# Designing a nanobody against a YopX domain protein

The surface this nanobody covers is built from short strands and the loops between them, with aromatic and aliphatic side chains set among acidic ones. It belongs to a YopX protein domain-containing protein from Bacillota, and the sequence used may be just one domain. All structures and binding changes here are a computational model's predictions, not experimental observations.

Target: MAKFEWIEFEVTEDIYWDDWGRFVKVFSKGQICKGKLYDDGVIVAESPYYEGISDSVDLSRIKILHDN

Starting nanobody: EVQLVESGGGLVQPGGSLRLSCAASGGTSRYNAMGWFRQAPGKEREFVAAIYLGSGSTAYADSVKGRFTISADNSKNTAYLQMNSLKPEDTAVYYCAKKSSPNGYDWGQGTLVTVSS

Co-folded model of the target and the binder:
């Protein structure tokens, strides 16, 4: 079973995914979301707009939020 | 690497039924959606149905709504396509697909469904 930790991130640019032939906006700039950070550096998150639509997020379009 | 094995295709009369199966092995469970596409001779591959395995959310092409049902058994990493009230225009090679990235899929080799009297 793959190990992950929950993290929060801010969306810095709109993110679109191919949803079975439809190009769908799945995250909007400015949203604060949570995702699963895996040990290979991939972050998987579910879209707040569409229940059940989750996939890897483009790291260049998010900012991981840390508690300092 | 993900391996997808389709089964259940065959020849059936119009109005009949078939159930397709797609067993997935290998790869990672974090990309959690499976679906079916089909391609008839001389036509482009078209979407048929999809299921998100975690939530159970489904989607269907308009041409199959009310006739086809996608389901999954998460314990077996297997998706099913129940095809009822089949028509000759449903004749195609049916491809199982699994999401591999936001814009990518892994594909099975296809199973032929022929609907003819």
């Amino acid at each position: 079973m793959a190990k992950f930790e929950w993290i929060e991130f801010e969306v810095t640019e709109d993110i679109y995914w191919d949803d079975w032939g439809r190009f769908v906006k799945v995250f909007s700039k400015g949203q604060i979301c949570k995702g699963k950070l895996y040990d290979d550096g991939v972050i998987v998150a579910e879209s707040p707009y569409y229940e059940g639509i989750s996939d890897s997020v483009d790291l260049s379009r998010i900012k991981i939020l840390h508690d300092n | 690497e993900v391996q997808l094995v389709e089964s259940g295709g065959g020849l059936v009369q119009p109005g009949g039924s078939l159930r397709l199966s797609c067993a997935a092995s290998g790869g990672t469970s974090r990309y959690n959606a499976m679906g079916w596409f089909r391609q008839a001779p001389g036509k482009e591959r078209e979407f048929v149905a999809a299921i998100y395995l975690g939530s159970g959310s489904t989607a269907y092409a308009d041409s199959v709504k009310g006739r086809f049902t996608i389901s999954a058994d998460n314990s077996k990493n297997t998706a099913y396509l129940q095809m009822n009230s089949l028509k000759p225009e449903d004749t195609a090679v049916y491809y199982c697909a699994k999401k591999s990235s936001p814009n990518g899929y892994d594909w099975g080799q296809g199973t032929l469904v022929t609907v003819s009297s």

Numbering runs sequentially along each chain, without an antibody scheme. Each design is compared with the incumbent, the best design up to that point.

## R30K + S57A + S101G

With one substitution in each CDR, predicted affinity rises. Lys30 in CDR1 keeps arginine's salt bridge to target Asp40 and its contact with Tyr38, but lets go of Val42 and Val44. Ala57 in CDR2 rests against target Gly52, where the serine only grazed Glu51, and binder Ser55 gains a hydrogen bond to the Gly52 backbone. Position 101 in CDR3 stays at the fringe.

This design cannot tell us which substitution matters. All three carry forward.

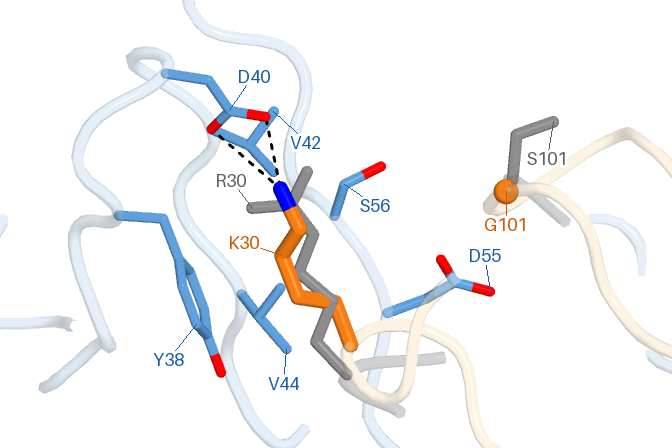
R30K and S101G, with old side chains in gray, new ones in orange, and target residues including Tyr38, Asp40, Asp55 and Ser56 in blue. Throughout, dashed lines are the polar contacts of just the one model drawn; some don't hold up in repeat predictions, and the text doesn't count them.

## N103Y

A tyrosine at this CDR3 position is expected to help. The asparagine touched target Asp18 and hydrogen-bonded to its backbone. Tyr103 bonds to the backbone of target Tyr16 instead and lies against Tyr16, Trp17 and Phe23. An aromatic ring probably buries more of this aromatic patch than a small amide can. N103Y joins the incumbent.

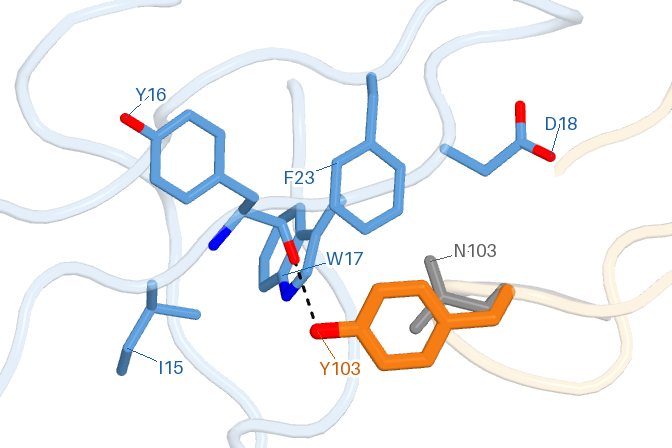
N103Y beside target Tyr16, Trp17, Asp18 and Phe23.

## Y52I

Isoleucine here in CDR2 makes predicted affinity fall sharply. In the incumbent, Tyr52 hydrogen-bonds to target Trp20 and leans on Ile53. With isoleucine, the model cannot place the nanobody reliably. The branched side chain lacks both the reach and the hydroxyl, and either could matter. Tyr52 stays.

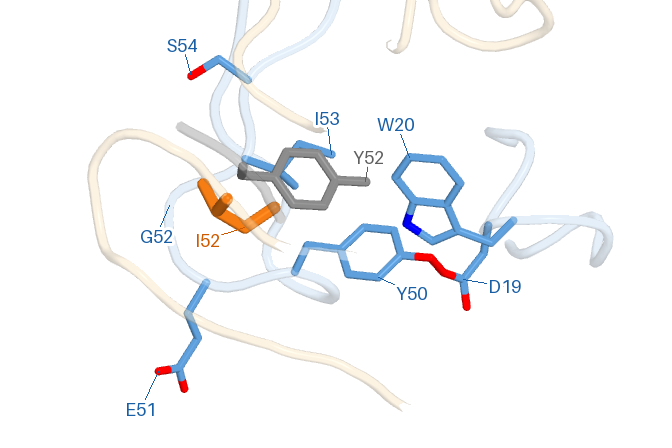
Y52I near target Asp19, Trp20 and Ile53.

## G101R

This CDR3 substitution is expected to hurt badly. Glycine only brushed target Asp55 and Ser56, and arginine finds no stable partner despite the acidic surface. Binder Lys99 gains a salt bridge to Asp55, but binder Tyr31 loses that residue for Val44, and binder Tyr103 loses target Trp17. The long side chain may disturb how the loops sit, so Gly101 remains.

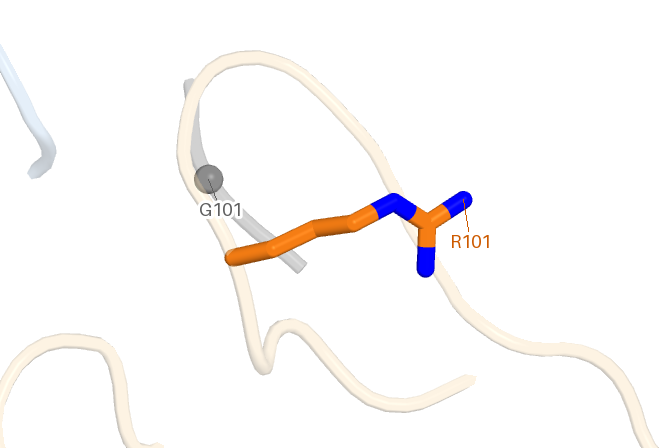
G101R, with the old binder laid onto the new pose and no target residue near enough to draw.

## Y31M

Methionine in this CDR1 position leaves predicted affinity about level. It covers target Asp55 and Ser56 just as the tyrosine did, while binder Lys30 picks up target Val42. The aromatic ring seems dispensable if another sizeable side chain fills the space. The incumbent keeps Tyr31.

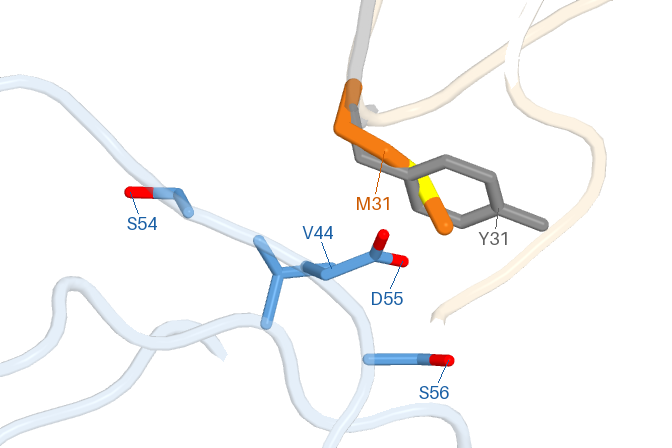
Y31M next to target Val44, Asp55 and Ser56.

## A57S

Restoring the original serine is expected to hurt. Ala57 sat against target Gly52, whereas serine hydrogen-bonds to the Glu51 backbone. Binder Tyr52 adds contacts with target Asp19 and Gly52, but binder Ala33 loses target Trp20. The new hydrogen bonds may not repay the cost of shedding water and shifting the fit. Alanine is retained.

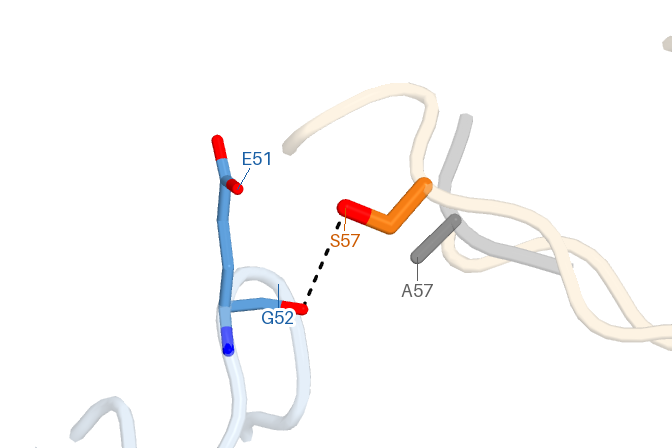
A57S alongside target Glu51 and Gly52.

## K30R

Predicted affinity falls steeply when arginine returns. Both side chains form the salt bridge with target Asp40 and touch Tyr38. Arginine also reaches Val42, and binder Tyr52 again picks up target Asp19 and Gly52. These contacts do not explain the loss, but the result suggests that lysine contributed to the first design's gain. Lys30 stays.

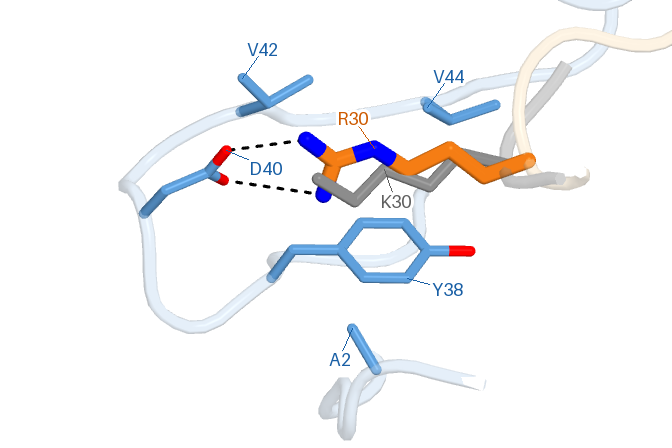
K30R among target Tyr38, Asp40, Val42 and Val44.

## Y31K + P102L + Y103R

Together, these substitutions are expected to hurt a great deal, and no dependable complex emerges. They replace Tyr31 over target Asp55 and Ser56, Tyr103 on the aromatic patch, and Pro102, which touches target Trp17 and Asp55 and forms a backbone-to-backbone hydrogen bond with Asp18. Added positive charge apparently cannot make up for the lost fit, though no one substitution can be blamed. None is kept.

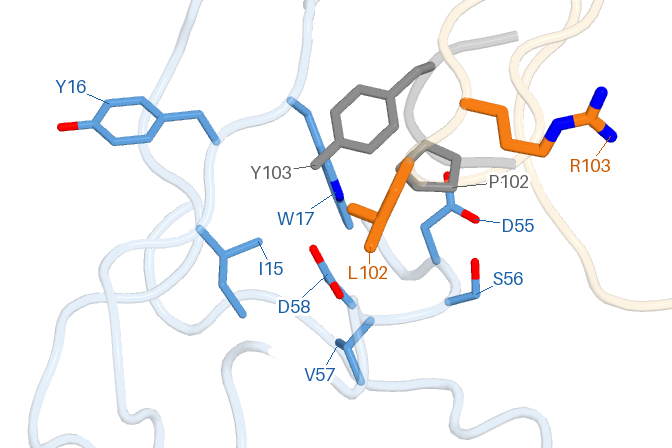
P102L and Y103R near target Tyr16, Trp17, Asp55 and Ser56.

## A33F

With phenylalanine at this CDR1 site, predicted affinity falls a long way, and the binding mode becomes uncertain. Ala33 lines a pocket for target Trp20, along with binder Phe37, Phe47, Ala50, Lys99 and Tyr105. A large ring probably takes space the tryptophan needs. The alanine stays.

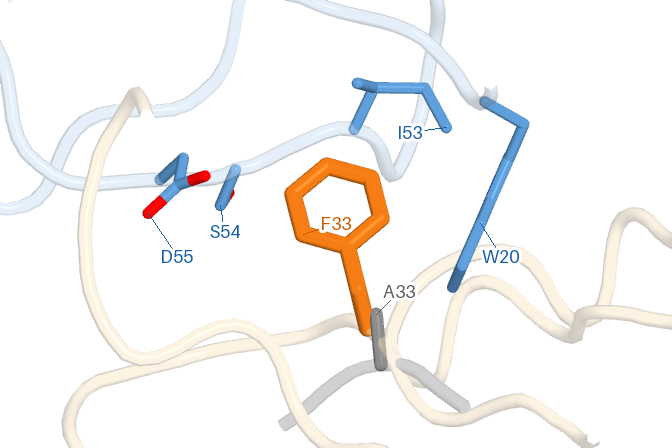
A33F with target Trp20, Ile53 and Asp55.

## Y105P

Proline at this CDR3 position is expected to hurt severely. Tyr105 lies against target Asp18 and Trp20, hydrogen-bonding to the former and to the backbone of the latter. With proline, the model settles on no trustworthy arrangement. It cannot donate a hydrogen bond and may also bend the loop. Tyr105 is kept.

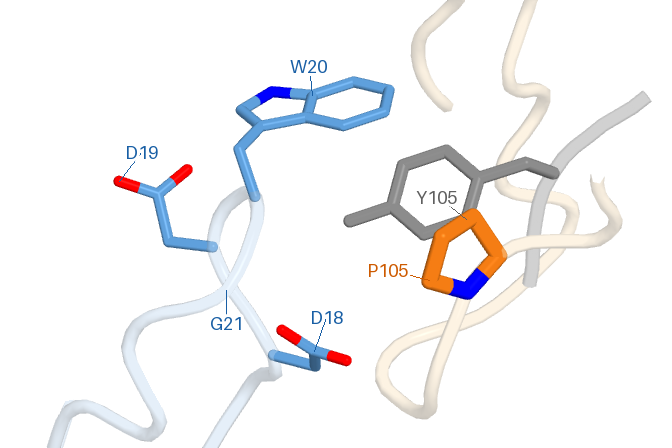
Y105P beside target Asp18, Asp19, Trp20 and Gly21.

## G54L

Predicted affinity rises with leucine in this CDR2 position. Neither glycine nor leucine holds a lasting contact with the target, and the only addition is binder Lys30 touching target Val42, which also came with the neutral Y31M. The contacts leave the gain unexplained, although leucine might restrict a flexible loop. G54L enters the incumbent.

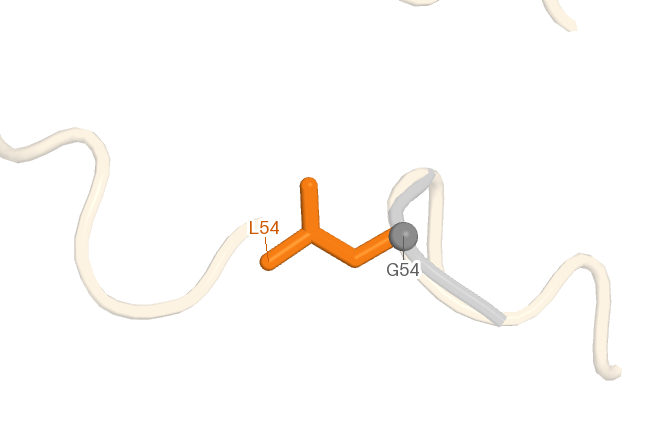
G54L, with no target residue close enough to appear.

## G35F

This substitution at the end of CDR1 is expected to hurt greatly. Gly35 just grazes target Trp20, and phenylalanine leaves the model unsure where the nanobody sits. As with A33F, the likely cause is a crowded pocket: a residue with little contact can still matter by leaving room. Gly35 remains.

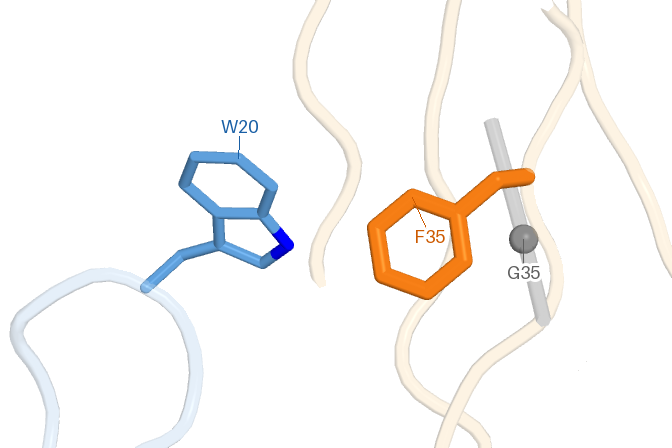
G35F and target Trp20.

## Y103T

With threonine, predicted affinity falls. It still touches target Phe23, but gives up tyrosine's contacts with Tyr16 and Trp17 and the hydrogen bond to the Tyr16 backbone. Like the original asparagine, it seems too short to span the aromatic patch. The incumbent holds on to Tyr103.

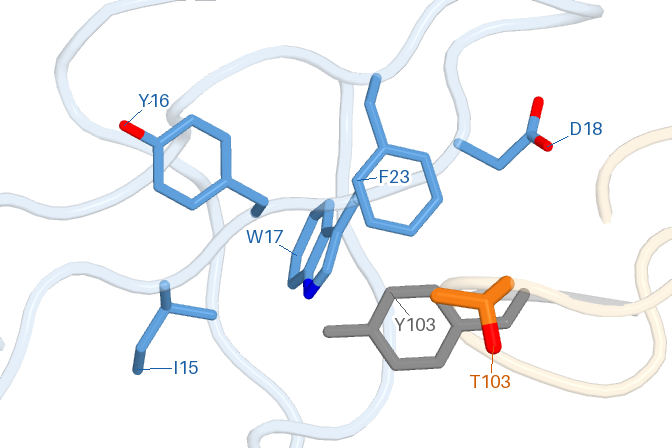
Y103T near target Tyr16, Trp17 and Phe23.

## Y31N

Asparagine here is expected to hurt. In the current incumbent, Tyr31 touches target Val44 and Asp55. Asn31 hydrogen-bonds to Asp55 but no longer reaches Val44, which binder Lys30 now contacts. Given that methionine was tolerated, bulk and nonpolar surface seem more useful here than a hydrogen bond. Tyr31 stays.

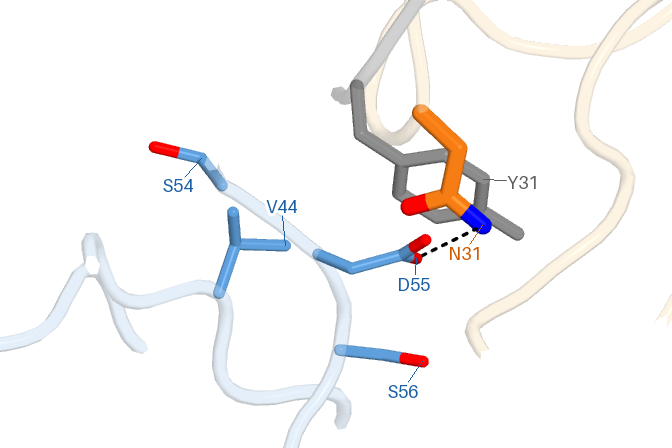
Y31N by target Val44, Asp55 and Ser56.

## Y52L + Y103S + Y105K

Replacing all three tyrosines makes predicted affinity fall drastically, with no credible placement of the nanobody. Tyr52 engaged target Trp20 and Ile53, Tyr103 the aromatic patch, and Tyr105 target Asp18 and Trp20. Each position has already suffered from a different single substitution, so the damage may be shared. The incumbent stands.

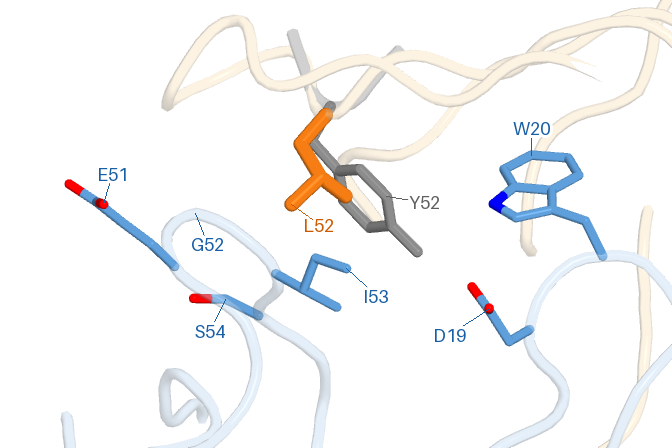
Y52L near target Asp19, Trp20 and Ile53, with the variant laid onto the earlier design's pose.

## K30R + A33S + G101S

This combination is expected to hurt substantially. Arg30 keeps target Asp40 and Tyr38 while trading Val42 for Val44. Ser33 adds a hydrogen bond to target Trp20, and Ser101 only skims target Asp55. Binder Tyr52 moves its hydrogen bond from Trp20 to Asp19, and binder Ser55 loses target Gly52.

K30R alone was already very costly, so the effects of the two serines remain unknown. None carries forward.

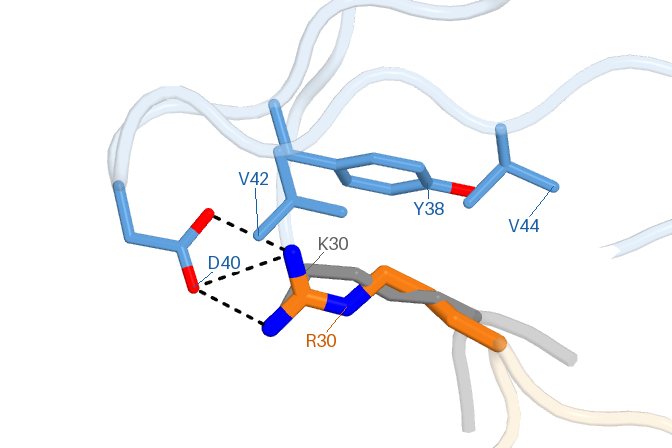
K30R with target Tyr38, Asp40, Val42 and Val44.

## The best design

The best design carries R30K + G54L + S57A + S101G + N103Y. Its predicted affinity is far above that of the starting nanobody, and its interface is modelled with confidence.

Final nanobody: EVQLVESGGGLVQPGGSLRLSCAASGGTSKYNAMGWFRQAPGKEREFVAAIYLLSGATAYADSVKGRFTISADNSKNTAYLQMNSLKPEDTAVYYCAKKSGPYGYDWGQGTLVTVSS

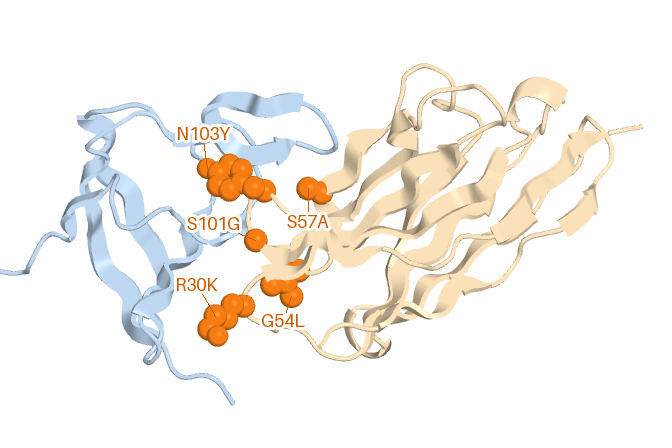
The whole final complex, with the target in pale blue, the binder in pale orange, and side chains that differ from the start as orange spheres.

## What this target wants

The predictions favor a roomy pocket for target Trp20. Binder Ala33 and Gly35 leave space, while Phe37, Phe47, Ala50 and Lys99 line the pocket, though those four were never varied. Binder Tyr52 and Tyr105 supply both rings and hydrogen bonds around it.

In CDR3, they favor tyrosine at 103 to cover target Tyr16, Trp17 and Phe23, with Pro102 still meeting the Asp18 backbone and glycine at 101. In CDR1, they prefer lysine at 30 opposite target Asp40, and a bulky tyrosine or methionine at 31 over target Asp55. In CDR2, they prefer alanine at 57 against target Gly52 and, for unclear reasons, leucine at 54.

They disfavor large rings at 33 or 35, arginine at 30 or 101, short polar side chains at 31 or 103, and the tested replacements for Tyr52 and Tyr105. On this acidic surface, an extra positive charge or hydrogen bond is not enough by itself to raise predicted affinity.